Client: The site on this bacterial addiction module toxin puts exposed aromatic rings between lysines on one side and acidic residues on the other. How can a nanobody cover greasy surface while accommodating those charges?

Target: MYQVKFTSAFKKSYKRIKKRGLEMALLDEVIEKLRLGQTLEEKYRDHELKGNFVGFRECHIKPDWLLIYLIEDDILTLTLADTGSHADLFKM

Starting nanobody: QVQLQESGGGLVQAGGSLRLSCAASGRTFLLLRVGWFRQAPGKEREFVTAISIDLGVTNYADSVKGRFTISRDNAKNTAYLQMNSLKPEDTAVYYCAGSTRLSATEPKYFLYWGQGTQVTVSS

Structure prediction before any mutation:
């Protein structure tokens, strides 16, 4: 069971996604699973990120709806780093 | 684990105002959302409003929009419900509730509940 923290980027992206009318209950369900330390089902395609995101993980709420997060087991903390489409998160 | 305690209820005339408080204690880091439900005699418990802690995202039942405002003092682990333009139909026991979900509005997603505080609005 993890303490949940949010980055400023996640807070902005959450409000943007909600305003777009996406089903926020789907995101809630994934966050709850992660907070409880549950293994995500294969459909979420959870995996480790590389490059400047070493240590962070990415999972798919939907095919083009991503959640970027970090788990720090030594301090029992789940950090929600960002969320949104591939374009939202990785476009320059 | 998490204890919630309401205060601020009472008797008020129609058109008046009240402010309810909900103080959280215990393992408060488990809470992602705090809100208020109410239950009038002979009726089901109904959603009034909720706020997501840290995010500040709010939801209001249609029956209270424009009259009620939820807010939170995170340093005090306390949520507030400002109730203005009160009507006799607002008479109910008001319950503070806490959730580990960011967007919950249904009672089943609220795991922690206060004991309730009575609000009575006389005509």
């Amino acid at each position: 069971m993890y303490q949940v923290k949010f980055t400023s980027a996640f807070k902005k992206s959450y409000k943007r996604i909600k305003k777009r009318g996406l089903e926020m209950a789907l995101l809630d369900e994934v966050i709850e699973k992660l907070r409880l330390g549950q293994t995500l089902e294969e459909k979420y395609r959870d995996h480790e990120l590389k490059g400047n995101f070493v240590g962070f993980r990415e999972c798919h709420i939907k095919p083009d709806w991503l959640l970027i997060y970090l788990i720090e087991d030594d301090i029992l903390t789940l950090t929600l780093a960002d969320t949104g489409s591939h374009a939202d998160l990785f476009k320059m | 684990q998490v204890q919630l305690q309401e205060s601020g209820g009472g008797l008020v005339q129609a058109g008046g105002s009240l402010r309810l408080s909900c103080a959280a204690s215990g393992r408060t880091f488990l809470l992602l959302r705090v809100g208020w439900f109410r239950q009038a005699p002979g009726k089901e418990r109904e959603f009034v409003t909720a706020i997501s802690i840290d995010l500040g995202v709010t939801n209001y039942a249609d029956s209270v929009k424009g009259r009620f405002t939820i807010s939170r003092d995170n340093a005090k682990n306390t949520a507030y419900l400002q109730m203005n333009s009160l009507k006799p139909e607002d008479t109910a026991v008001y319950y503070c509730a806490g959730s580990t979900r960011l967007s919950a509005t249904e009672p089943k997603y609220f795991l922690y509940w206060g004991q309730g505080t009575q609000v009575t609005v006389s005509s």

Consultant: We can examine that through substitutions in the binder, numbering each chain sequentially. The structures are computed, and each change's effect is inferred from how a prediction rates the interface, not from measurement.

Client: Binder S103, in CDR3, hydrogen-bonds to target D28 through its backbone and side chain. Would S103Q impair predicted recognition?

Consultant: Yes, predicted recognition suffers. No reliable pose emerges, perhaps because glutamine is too long for this spot.

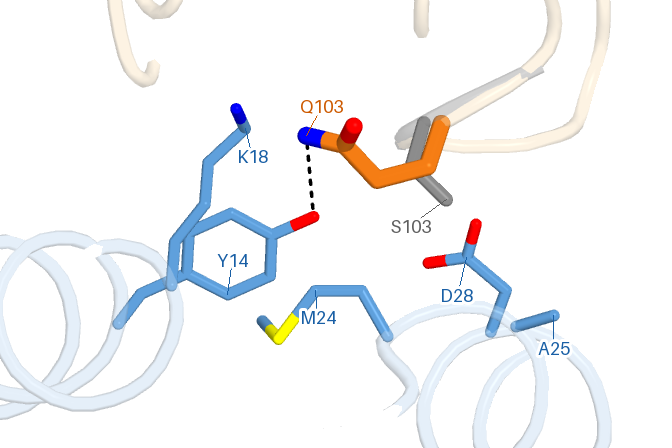
S103Q near target Y14, M24 and D28, with the old side chain gray, the new one orange and target residues blue. Only one of the repeated predictions is pictured each time, with dashes for its possible hydrogen bonds; the text follows the consensus of the predictions, so the two can differ.

Client: Binder R101 lies against target D28 and E32 and forms a salt bridge with E29. True or false: R101K boosts predicted affinity.

Consultant: False; it stays about level. Lysine pairs with target E32 instead, and binder L102 loses target F10. One salt bridge seems to replace another, and we keep arginine.

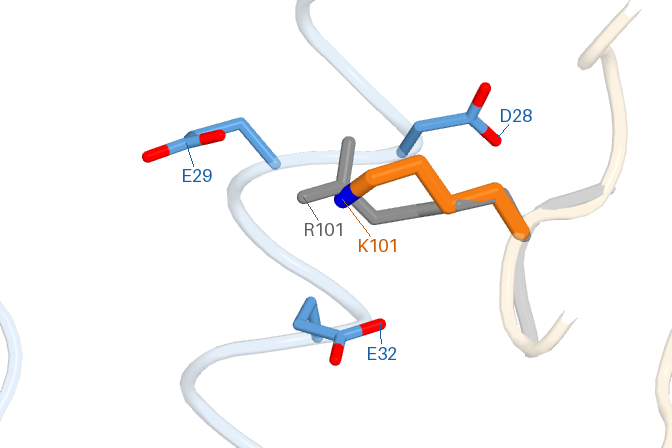
R101K beside target D28, E29 and E32.

Client: What affinity change is expected from S103T, at the serine bonded to target D28?

Consultant: A predicted decrease. Threonine preserves the bonding and adds contact with target M24, but binder L102 loses target F10 and Y14, and binder T100 switches from target E32 to R35. The extra methyl may displace the loop.

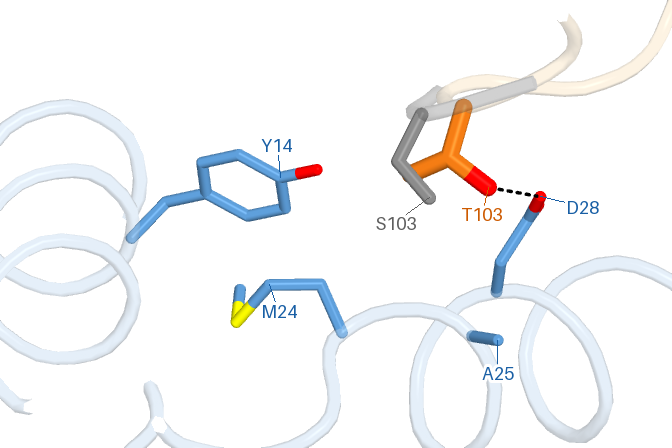
S103T near target Y14, M24 and D28.

Client: Binder F29 touches target Q3, I53 grazes F6, L102 meets F6, F10 and Y14, and both L102 and S103 bond to D28. Is F29L/I53R/L102W/S103R likely to reinforce the interaction?

Consultant: No, it is predicted to undermine it badly, leaving no credible pose. Crowding by tryptophan and arginine is plausible, but no single substitution can be blamed.

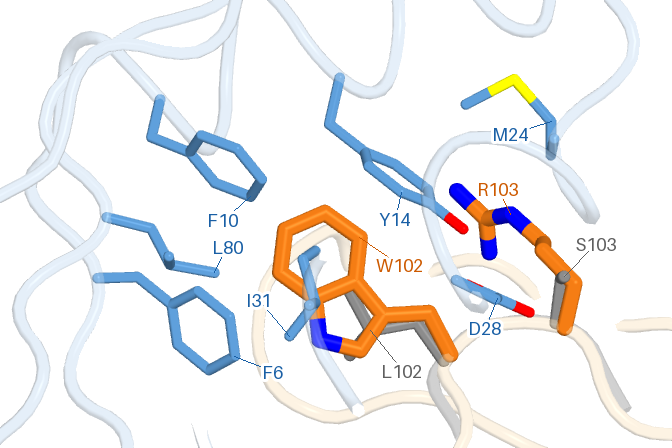
L102W and S103R laid onto the earlier pose, near target F6, F10, Y14 and D28.

Client: Binder I53, in CDR2, only brushes target F6. Does I53F improve predicted affinity?

Consultant: No, it drops, and the placement becomes uncertain. So slight a contact hardly explains this; the ring might disturb the loop itself.

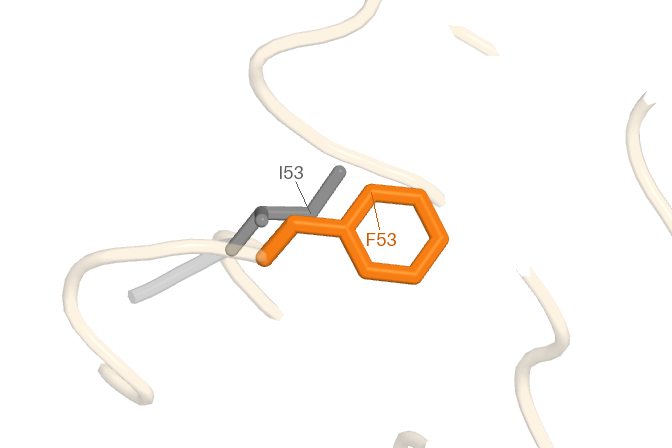
I53F, with no target residue close enough to be drawn.

Client: Binder R101 still spans target D28, E29 and E32. I propose that R101Y would impair predicted recognition. True?

Consultant: Not true; predicted recognition improves, making this the working design. Tyrosine rests against target D28 and E32 without the salt bridge, while binder L102 loses target F10. A broad ring may suit this helix surface better than a flexible cation.

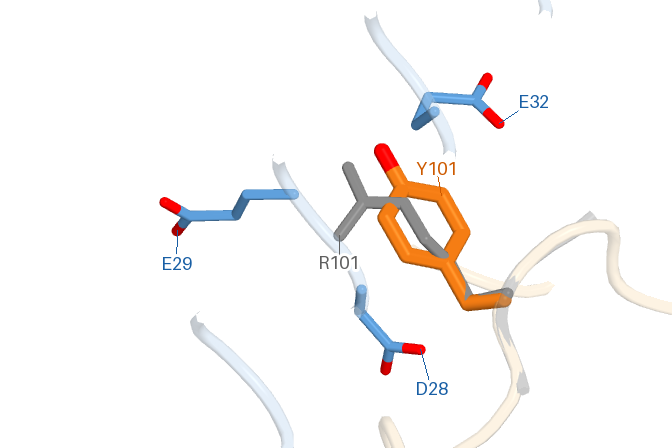
R101Y beside target D28, E29 and E32.

Client: Binder L30 has no steady contact, D54 meets target F6 and K11, L55 covers F6, F10, K11 and Y14, and S103 bonds to D28. True or false: L30I/D54E/L55I/S103A boosts predicted affinity.

Consultant: True, it goes up, and all four are carried forward. Binder I55 keeps the aromatic contacts and reaches target K15, E54 stays against F6, and A103 retains the backbone bond to D28. Serine's hydroxyl appears dispensable, though the gain belongs to the set.

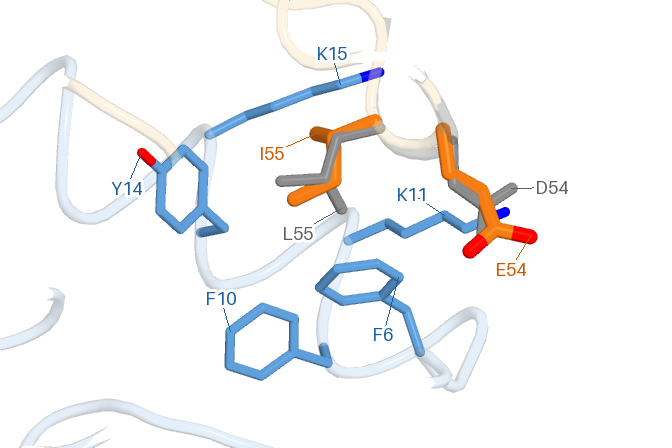
L55I and D54E near target F6, F10, K11, Y14 and K15.

Client: Binder L32 contacts target V4 and F6, V57 contacts Y14, K15 and K18, T100 bonds to E32 beside R35, and A103 bonds to D28. What is expected of L32P/V57L/T100S/A103R?

Consultant: A large fall in predicted affinity, with no dependable pose. Proline could distort CDR1 and arginine could crowd position 103, but their effects cannot be separated.

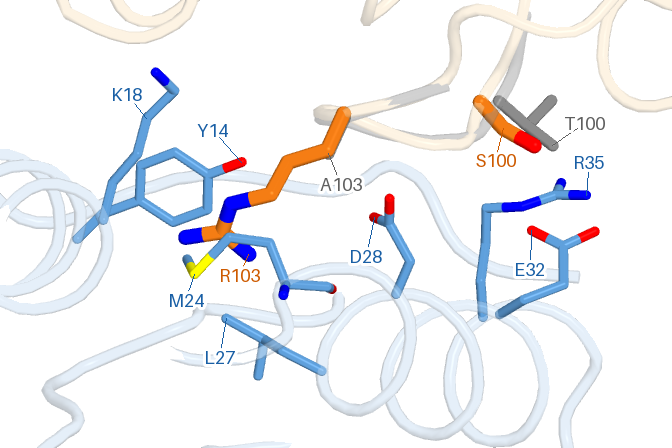
A103R and T100S laid onto the earlier pose, near target M24, D28, E32 and R35.

Client: Binder F29 touches target Q3, N59 skims K18, T100 meets E32 and R35, and L102 meets F6, Y14 and D28. Is F29T/N59D/T100H/L102K likely to reinforce the interaction?

Consultant: No, it is likely much weakened, and no pose is trustworthy. Burying lysine among aromatic rings is one possible cost among several.

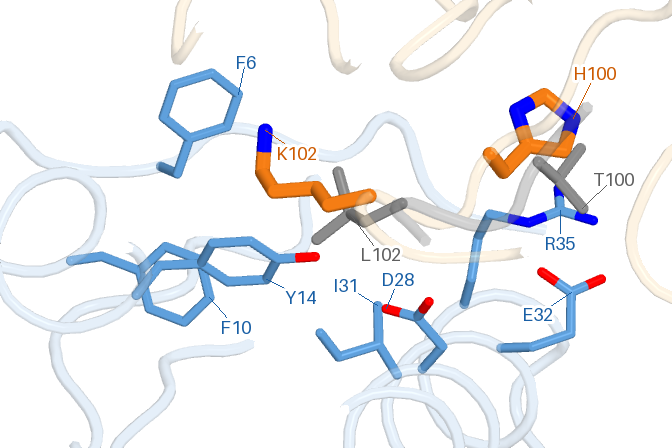
L102K and T100H near target F6, Y14, D28, E32 and R35.

Client: Neither binder R33 nor Y109 touches the target consistently. Does R33S/Y109K improve predicted affinity?

Consultant: Yes, it improves, and the pair joins the working design. Binder K109 forms a salt bridge with target E29, while S33 makes no steady contact. That bridge is a reasonable explanation, although removing the arginine may also contribute.

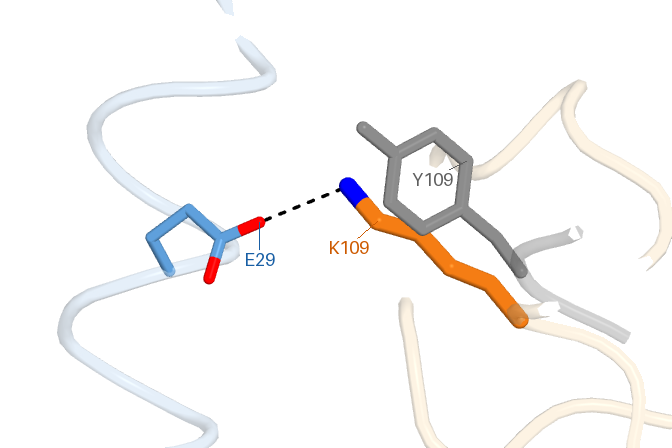
Y109K beside target E29.

Client: Binder L32, in CDR1, sits against target V4 and F6. Would L32E impair predicted recognition?

Consultant: Yes, severely, and the prediction settles on no pose. This nonpolar strand surface probably cannot repay the cost of stripping water from a carboxylate.

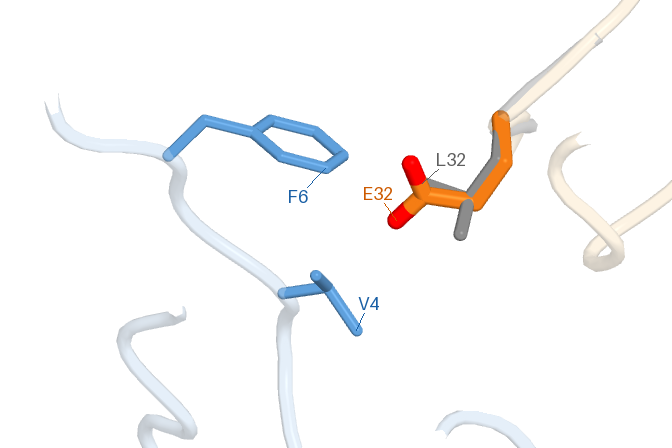
L32E laid onto the earlier pose, beside target V4 and F6.

Client: Binder F29 meets target Q3, L32 meets V4 and F6, Y101 covers D28, E29 and E32, and L102 meets F6, Y14 and D28. True or false: F29L/L32A/Y101M/L102F boosts predicted affinity.

Consultant: False; it falls sharply. Binder F102 additionally reaches target I31 and L80, but A32 loses its contacts, L29 scarcely reaches Q3 and M101 keeps only D28. The salt bridges from binder E54 and K109 also vanish. Scattered losses seem to outweigh the deeper reach.

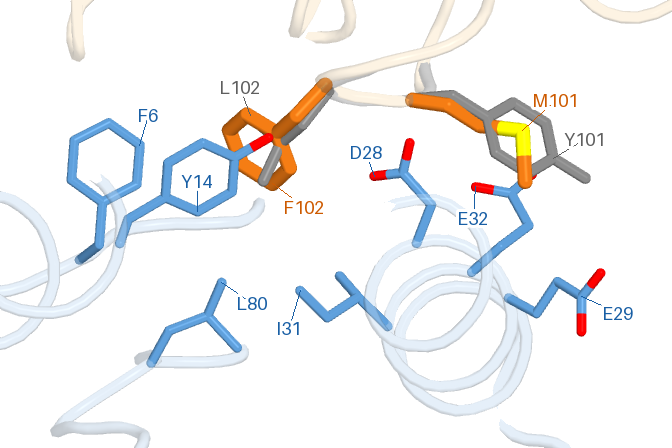
L102F and Y101M near target F6, Y14, D28, I31 and L80.

Client: In the working design, binder E54 touches target F6 and forms a salt bridge with K11. What is expected of E54F?

Consultant: A decrease in predicted affinity. Phenylalanine still meets target F6, but only a backbone hydrogen bond links it to K11, suggesting that the charge matters.

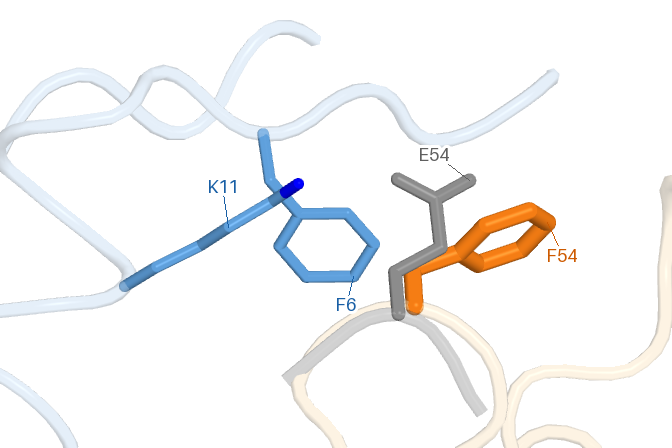
E54F beside target F6 and K11.

Client: Binder E54 pairs with target K11, while T100 bonds to E32 beside R35. Is E54W/T100D likely to reinforce the interaction?

Consultant: No, it is predicted to weaken greatly, without a convincing pose. The variant removes the acid near target K11 and puts one near target E32; either could hurt.

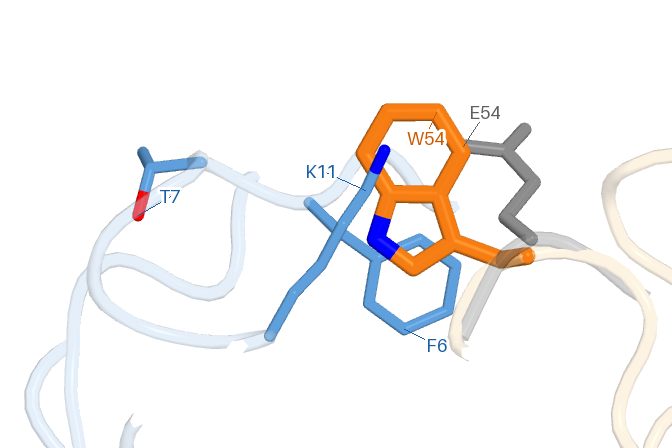
E54W laid onto the earlier pose, near target F6, T7 and K11.

Client: Binder Y101 covers target D28, E29 and E32, and L102 contacts F6, Y14 and D28. Does Y101R/L102I improve predicted affinity?

Consultant: No, it drops steeply, although arginine forms salt bridges with those acids and isoleucine keeps leucine's partners. Binder A103 loses its bond to target D28, and binder T100 switches from target E32 to R35. The loop's seating may matter more than added ion pairs.

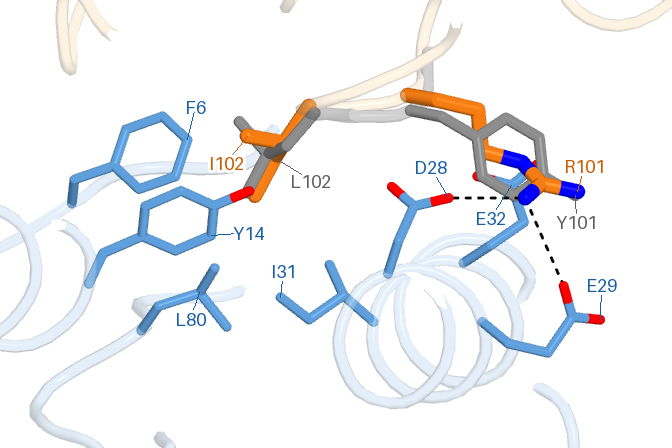
L102I and Y101R near target F6, Y14, D28, E29 and E32.

Client: Binder L32, E54, I55 and L102 all surround target F6, with E54 also pairing with K11 and I55 reaching F10, Y14 and K15. My claim is that L32M/E54T/I55Y/L102I impairs predicted recognition. True?

Consultant: True, and heavily; no pose is well supported. Reshaping so much of the nonpolar core while removing the acid may spoil the fit.

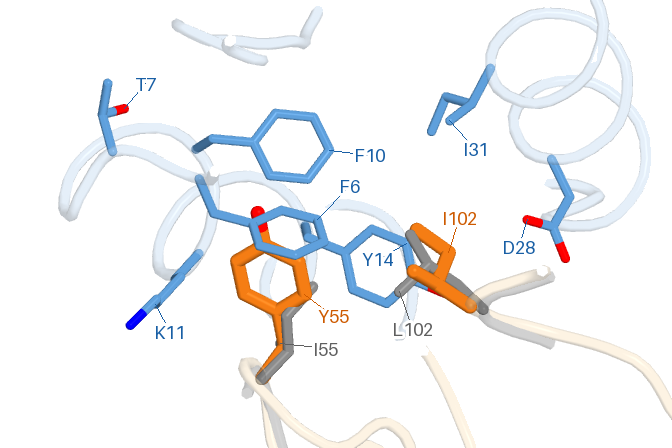
I55Y and L102I laid onto the earlier pose, near target F6, F10, K11 and Y14.

Client: Binder E54 meets target F6 and K11, and Y101 lies over D28, E29 and E32. True or false: E54Y/Y101R boosts predicted affinity.

Consultant: False; it goes far down. Binder Y54 keeps only target F6. Arginine pairs with target D28 and E29, but binder K109 loses E29 and binder T100 again trades E32 for R35. Arginine may compete with K109, and losing the K11 bridge probably adds to the cost.

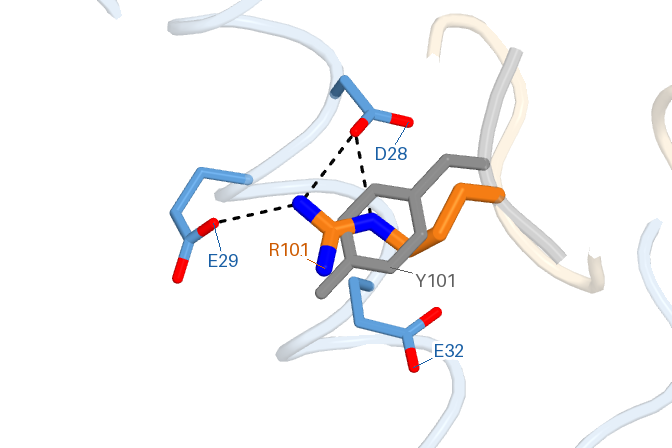
Y101R beside target D28, E29 and E32.

Client: Which design is best overall?

Consultant: The one carrying L30I/R33S/D54E/L55I/R101Y/S103A/Y109K. Its interface is confidently modelled, and its predicted binding is far better than the starting nanobody's.

Final nanobody: QVQLQESGGGLVQAGGSLRLSCAASGRTFILLSVGWFRQAPGKEREFVTAISIEIGVTNYADSVKGRFTISRDNAKNTAYLQMNSLKPEDTAVYYCAGSTYLAATEPKKFLYWGQGTQVTVSS

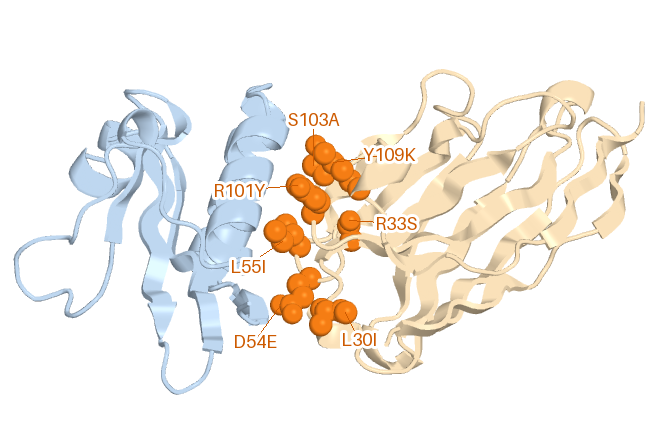
The whole final complex, with the target pale blue, the binder pale orange and side chains that differ from the start as orange spheres.

Client: What does this target want from a binder?

Consultant: The predictions favor aliphatic side chains at binder L32, I55, V57 and L102, covering the target's V4, F6, F10 and Y14. Charges work at the edges, with binder E54 facing target K11 and binder K109 facing target E29. Along the target's acidic helix, they favor tyrosine at binder 101, a small residue at 103, the backbone bonds to D28 and the T100 bond to E32.

They disfavor an acid at binder 32, a ring at 53 or 54, and anything larger than serine at 103. Variants with extra salt bridges fare poorly when the neighboring CDR3 hydrogen bonds are disturbed.